Mutating an antibody Fv against a Pseudomonas acyl carrier protein

Target, Pseudomonas acyl carrier protein: MADPHSEMVIRCIVERLGLDRPPPVETRLIDLGMDSLDIVELLEDINKETGETISVKAISEGTTVSQLTALTRVQ

Starting Fv, numbered sequentially along each chain: VH: QVQLVQSGAEVKKPGSSVKVSCKSSGGSFSSQFTSWVRQAPGQGLDWMGGIYHSYGLIAYAQKFQGRVTISADIFSNTAYMELNSLTSEDTAVYFCARKITSLPGFSLDVWGQGTTVTVSS VL: QSALTQPPAVSGTPGQRVTISCSGSDSNGVFPNVNWYQQFPGTAPKLLIYSNTKRPSVVPDRFSGSKSGTSASLAISGLQSEDEAEYYCAATDFLKPVLVFGGGTQLTVL

Predicted structure:
Amino acid sequence: MADPHSEMVIRCIVERLGLDRPPPVETRLIDLGMDSLDIVELLEDINKETGETISVKAISEGTTVSQLTALTRVQ
Amino acid sequence: QVQLVQSGAEVKKPGSSVKVSCKSSGGSFSSQFTSWVRQAPGQGLDWMGGIYHSYGLIAYAQKFQGRVTISADIFSNTAYMELNSLTSEDTAVYFCARKITSLPGFSLDVWGQGTTVTVSS
Amino acid sequence: QSALTQPPAVSGTPGQRVTISCSGSDSNGVFPNVNWYQQFPGTAPKLLIYSNTKRPSVVPDRFSGSKSGTSASLAISGLQSEDEAEYYCAATDFLKPVLVFGGGTQLTVL
Repeated sequence: MADPHSEMVIRCIVERLGLDRPPPVETRLIDLGMDSLDIVELLEDINKETGETISVKAISEGTTVSQLTALTRVQ
Repeated sequence: QVQLVQSGAEVKKPGSSVKVSCKSSGGSFSSQFTSWVRQAPGQGLDWMGGIYHSYGLIAYAQKFQGRVTISADIFSNTAYMELNSLTSEDTAVYFCARKITSLPGFSLDVWGQGTTVTVSS
Repeated sequence: QSALTQPPAVSGTPGQRVTISCSGSDSNGVFPNVNWYQQFPGTAPKLLIYSNTKRPSVVPDRFSGSKSGTSASLAISGLQSEDEAEYYCAATDFLKPVLVFGGGTQLTVL
């Protein structure tokens, strides 16, 4: 079953970074070549979709795409 | 199209402060990161800090921590950098720079014309 | 000393390919992106390369960037007299919004 939230997060990543294809969900954000400003802007994109205010402080060097999806999910 | 226009040249005495303005025309001011970079005569580029107003992010280079204050006024689309306790070592050209949202990361592709600050007795 | 080390000067002749290196002093650094800036005397810097290898559309394709680990390089092929300028690499951290410039490299076209 497709997960609309995960699809939205992946779309935001693909569009923000200009990727040719979706990254594997186990990929770390740092390995996508993101810097601190990319993270802030990505979170702004996601927060607009969810209505939440997830902070950059929730992100670490080890954070993966799947972990970002979990961190930004609306309860 | 984004343009950055800075305030004019300043001559200051040691121990005083200077406040440089950077007015943005075009684009969304509050959702973009504005950096301040200075260049002393014959020297390289020295990042001072920056502000991302809509996210509430303000960051300073360690070298300037405690002497620099960076702020913004969203209604006038203007960023400010204030440097206190000036010495002759602060004589430099001060630039503001901004990334456009279509480029990733710290891609500073729009620069102000620079503001010359001279600190002399 | 800058956390990013560049040679202070390089030179070449028209038509040559020259490279400018940029090395991190912290081999464990988290610098995912290296940018390059070109600066002519008396003017503001201009973005030349972003995201290690990408060019803004206004930048000629004879400028190229590369990165391997903590080392980055700017290559200029088909060198022209108007390429004589100062070149800076710059990097930022993955989490901290800190920008670091290299010390700069003066390119002279002989």

Computation, not measurement, supplied every structure and decided whether each change strengthened, weakened or maintained binding.

1. Heavy Y52F, L57A and F106L with light F94Q were predicted to be severely damaging. No reliable complex emerged, so only the old contacts offer clues. Light F94 had packed against target L29, I30, M34, I39, I59 and E61, a mostly hydrophobic patch that polar glutamine probably suits poorly. Heavy Y52F also removed the hydroxyl available for hydrogen bonding to target E44.

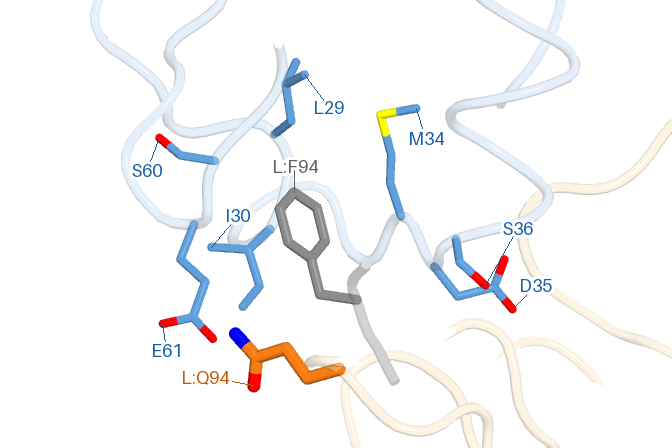
Light F94Q overlaid on the earlier pose near target L29, I30 and M34, with the old side chain gray, the new one orange and target residues blue. Throughout, dashed lines are the polar contacts of just the one model drawn; the text counts only contacts that most of the models share.

2. Heavy Y55V and K99R plus light P97I came out as advantageous in the prediction and were carried forward. In CDR-L3, I97 packed against target S36 and L37, where proline had only grazed S36. Heavy R99 kept the salt bridge to target E41, although it sat near the like-charged R16, and heavy V55 still touched target E44 but not V40. The extra light-chain packing may have outweighed the losses, but no mutation was tested alone.

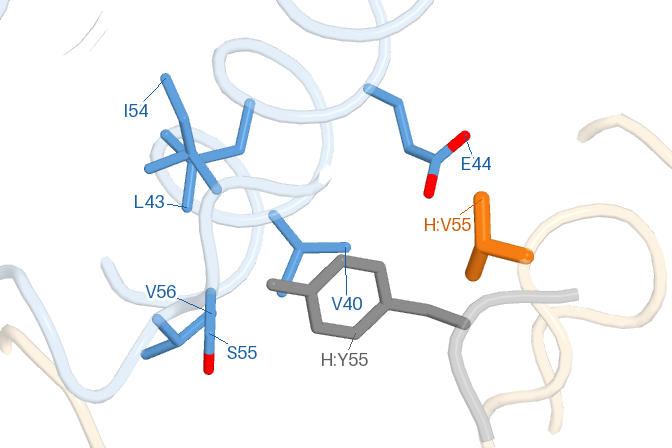
Heavy Y55V beside target V40, L43 and E44.

3. The prediction for heavy R99S with light V30L and F94I was severely damaging. The model could not place this variant with confidence. Serine cannot replace the salt bridge from heavy R99 to target E41, and isoleucine, though hydrophobic, lacks the broad ring of light F94. Either could have mattered.

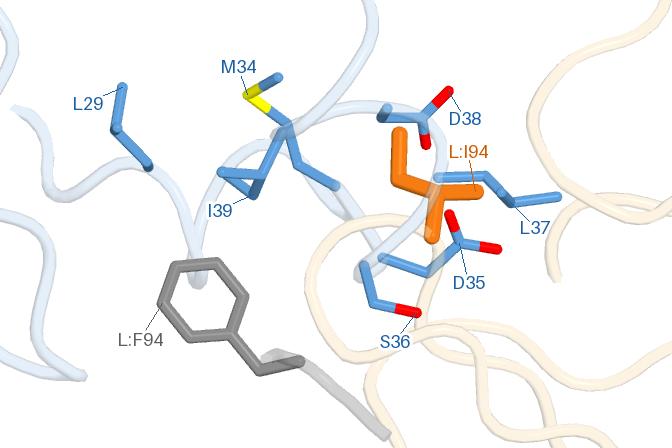
Light F94I overlaid on the earlier pose near target L29, M34 and I39.

4. Combining heavy F106I with light D93Q and L95P was predicted to be highly damaging. Heavy I106 lost the packing on target L37 and the backbone hydrogen bond to D35. Light P95 bonded to target S36 through its backbone but gave up I59 and S60. Light 93 and 94 both lost their backbone bonds to target S36, and F94 left L29 and M34, suggesting that CDR-L3 had shifted.

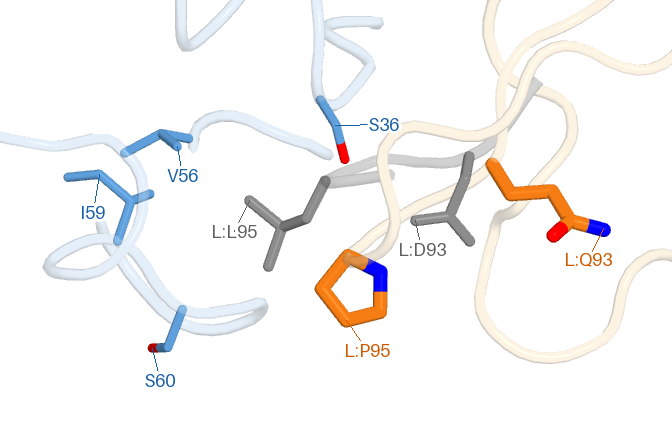
Light L95P and D93Q with target S36, V56, I59 and S60.

5. Heavy G105T and F106Y together with light T92I and F94R were also predicted to be severely damaging. Without a dependable pose, the reasons are guesses. Arginine brought a charge to the hydrophobic patch that light F94 had covered, and threonine may have strained CDR-H3 where the backbone of G105 had bonded to target D38.

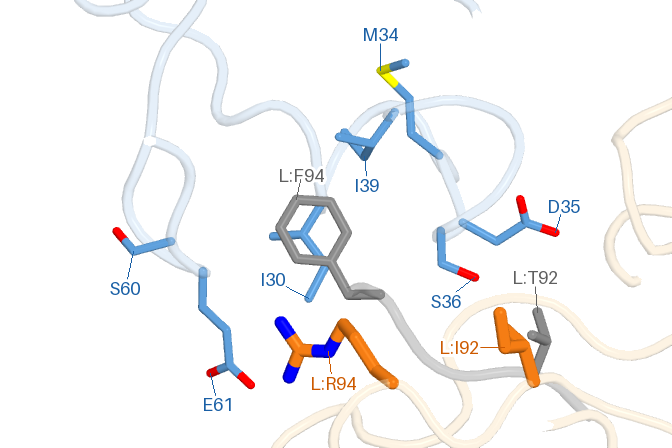
Light F94R and T92I overlaid on the earlier pose near target I30, M34 and D35.

6. For heavy F33L and P104V with light I97L, the computed effect was strongly damaging. Heavy L33, in CDR-H1, only brushed target L37, against which phenylalanine had packed. However, light L97 added contact with target V40, and heavy V104 stayed peripheral. Weaker cover of target L37 may have contributed, but the contacts do not explain so large a drop.

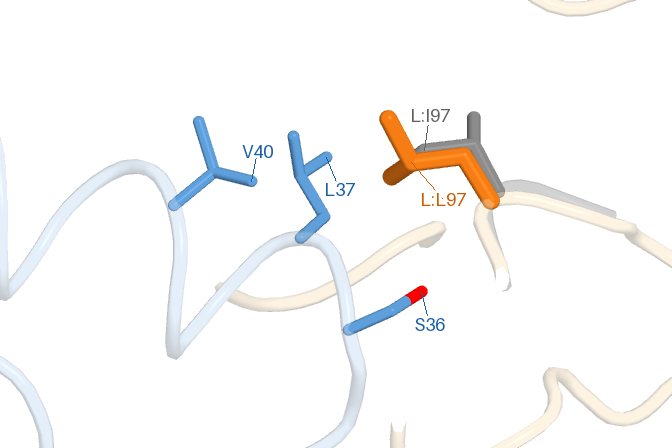
Light I97L against target S36, L37 and V40.

7. Heavy F33V and F106S plus light D93N made a variant predicted to be severely damaging. No trustworthy pose was found. Both heavy phenylalanines had packed on target L37, so shrinking them together plausibly left that leucine poorly buried.

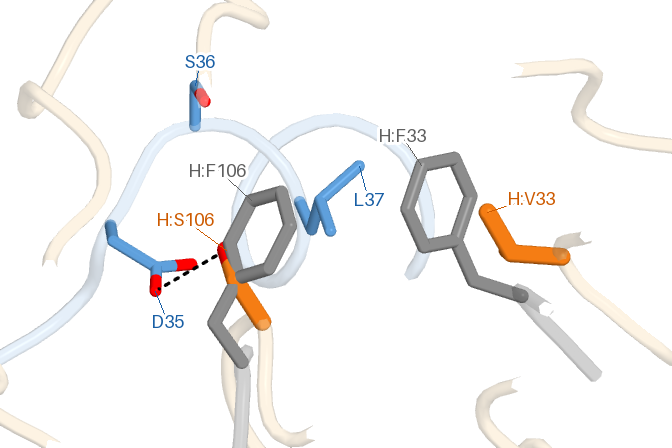
Heavy F106S and F33V near target D35, S36 and L37.

8. Light P32V, on its own, was predicted to be advantageous and joined the best design so far. In CDR-L1, proline had packed on target M34 and D35, whereas valine touched only D35. Meanwhile the neighboring light N33 gained a hydrogen bond to that aspartate. Releasing the proline's backbone constraint may have let the loop meet it better.

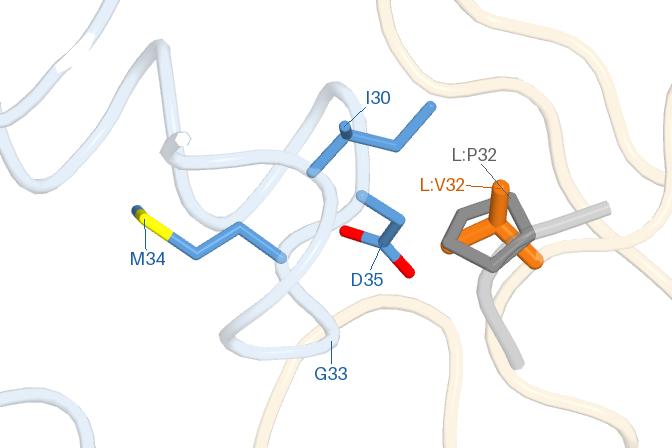
Light P32V beside target I30, G33, M34 and D35.

9. Heavy S31K and I58T with light G29T were predicted to be tolerated, with about no net change, and were not kept. None of the original residues had held a steady target contact, and neither threonine made one. Heavy K31 approached the like-charged target K48. Elsewhere, hydrogen bonds gained to target E44 may have offset those lost to E41 and D35.

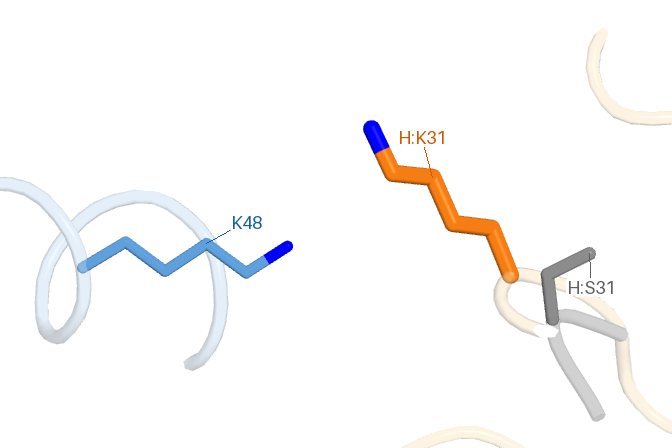
Heavy S31K near target K48.

10. With heavy R99Y and light L95W and V98L, the predicted result was severely damaging. The complex could not be modelled reliably. Tyrosine removed the positive charge facing target E41, and tryptophan may have been too bulky where light L95 had rested on target I59 and S60.

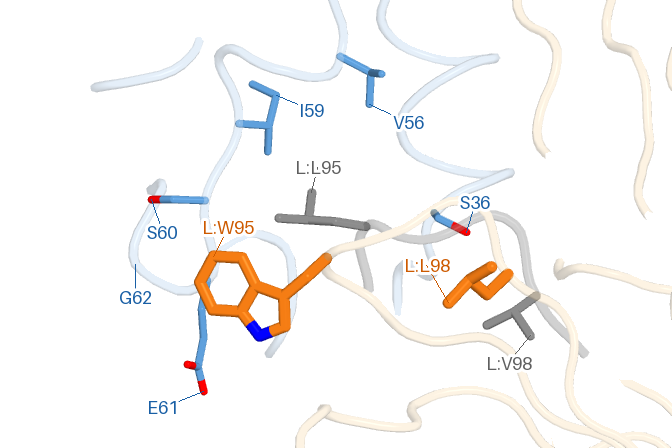
Light L95W and V98L near target S36, I59 and S60.

11. Light F94M alone was predicted to be damaging. Methionine kept the backbone hydrogen bond to target S36 and the packing on L29 and I30, but lost M34, I39, I59, S60 and E61. Hydrophobicity was apparently not enough: a flexible, narrow side chain covered less of this patch than the aromatic ring did.

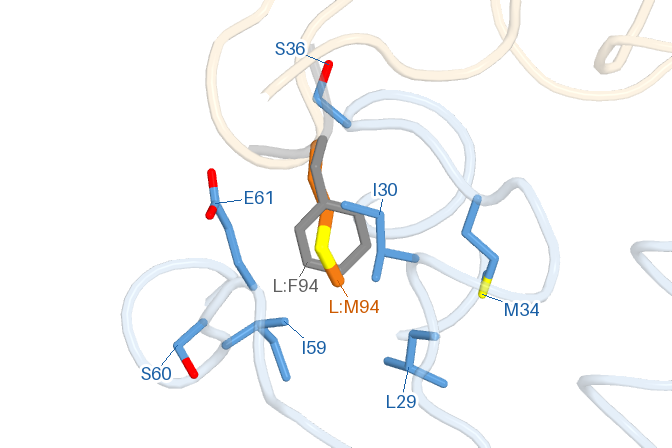
Light F94M with target L29, I30, M34 and I59.

12. The light mutations N33Q, T92L, F94Y and I97F were together predicted to be severely damaging. They gave no convincing pose. Light N33 and T92 had both hydrogen bonded to target D35, which leucine's side chain cannot do. Tyrosine kept the ring at light 94, but its hydroxyl may have fitted the patch poorly.

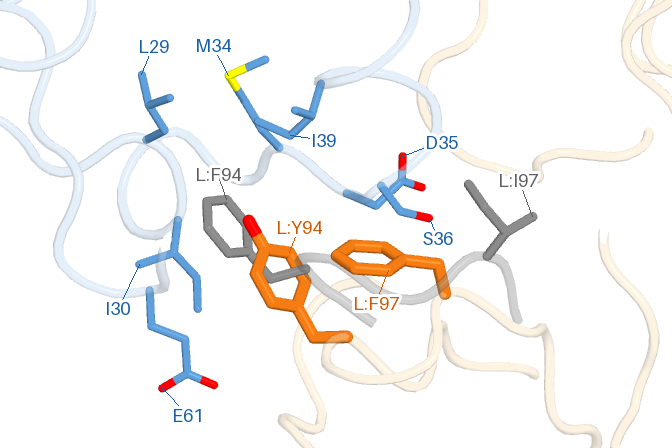
Light F94Y and I97F overlaid on the earlier pose near target I30, M34 and S36.

13. Heavy L57V and F106Y with light T92N and F94M were computed to be highly damaging. Light M94 now packed only on target I30. Light N92 preserved the hydrogen bond to target D35, while heavy Y106 traded its backbone bond to D35 for a bond to S36, and heavy V57 had no steady contact. The drop exceeded that of F94M alone, so the other mutations probably added to it.

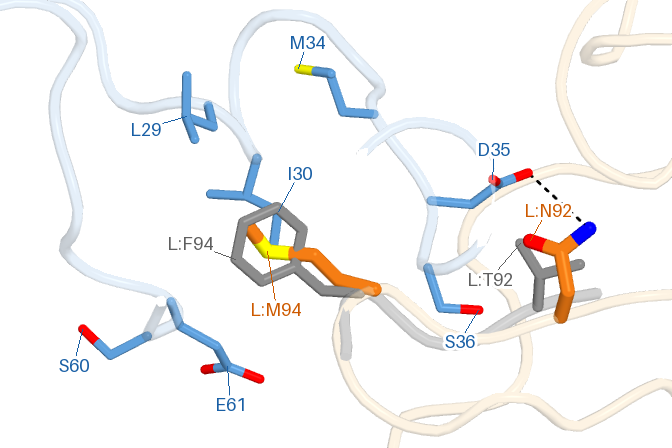
Light F94M and T92N near target I30, D35 and S36.

14. Heavy Q32Y and P104T with light N33K and K96I were predicted to be advantageous, and all were kept. Light K33 gave up hydrogen bonds to target G33 and D35 but formed a salt bridge with D38, a sensible pairing on this acidic stretch. Light I96 retained the backbone bond to target S36, while heavy Y32 and T104 made little or no contact. The salt bridge is a plausible contributor, though it was not tested separately.

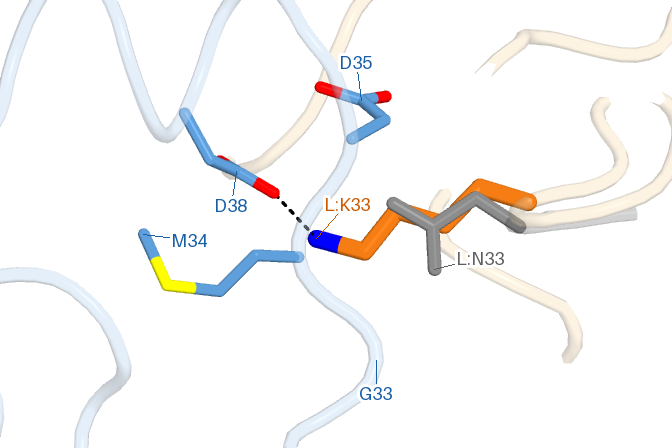
Light N33K with target G33, M34, D35 and D38.

15. Heavy V55T and T104W plus light D93F were predicted to be damaging. Heavy T55 lost valine's packing on target V40 and E44, and W104 found no steady partner. Light F93 kept the backbone bond to target S36, but heavy Y52 came off L37 and light I97 off S36. This lost packing may have outweighed new hydrogen bonds to target E44.

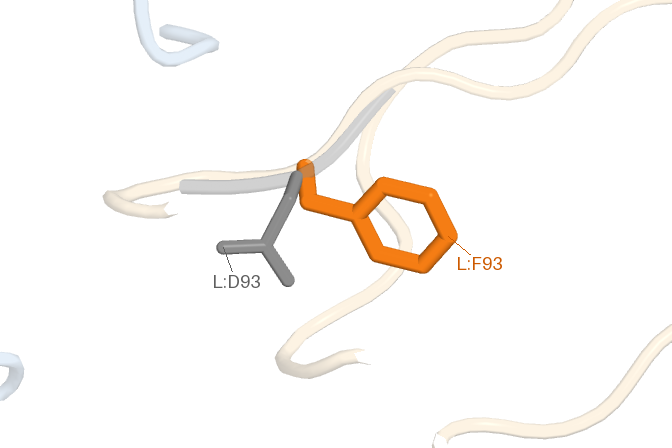
Light D93F, with no target residue close enough to be drawn.

The best design overall was variant 14, carrying heavy Q32Y, Y55V, K99R and P104T and light P32V, N33K, K96I and P97I. Its interface was modelled with confidence, and it was predicted to bind far better than the starting Fv.

Final sequence: VH: QVQLVQSGAEVKKPGSSVKVSCKSSGGSFSSYFTSWVRQAPGQGLDWMGGIYHSVGLIAYAQKFQGRVTISADIFSNTAYMELNSLTSEDTAVYFCARRITSLTGFSLDVWGQGTTVTVSS VL: QSALTQPPAVSGTPGQRVTISCSGSDSNGVFVKVNWYQQFPGTAPKLLIYSNTKRPSVVPDRFSGSKSGTSASLAISGLQSEDEAEYYCAATDFLIIVLVFGGGTQLTVL

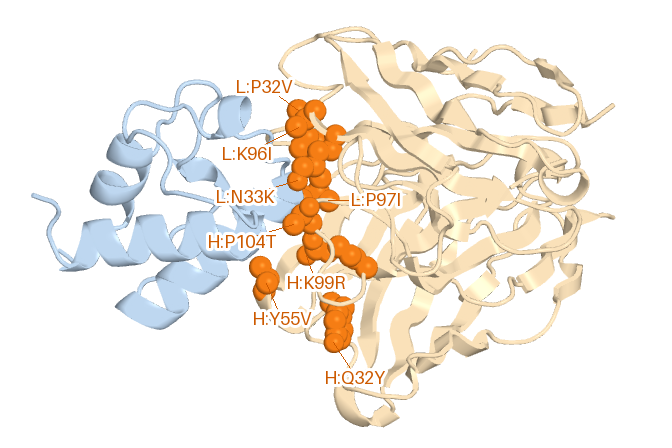
The final complex, with the target pale blue, the binder pale orange and side chains that differ from the start as orange spheres.

For this target, the predictions favor phenylalanine at light 94, spread across target L29, I30, M34 and I39, with leucine at light 95 against I59 and S60. They favor aromatic rings at heavy 33, 52 and 106 around target L37, and aliphatic residues at heavy 55 and light 97 nearby. The target's acidic residues were matched by positive charges at heavy 99 for E41 and light 33 for D38, and by a small hydrogen-bonding side chain at light 92 for D35, with valine preferred to proline at light 32. Backbone bonds from CDR-L3 to target S36, and from CDR-H3 to D35 and D38, also appear worth preserving.

The predictions argue against replacing light F94, shrinking the rings around target L37, removing the charge at heavy 99 or distorting CDR-L3. Only light P32V and F94M were tested singly, so the remaining preferences are inferences from combined mutations.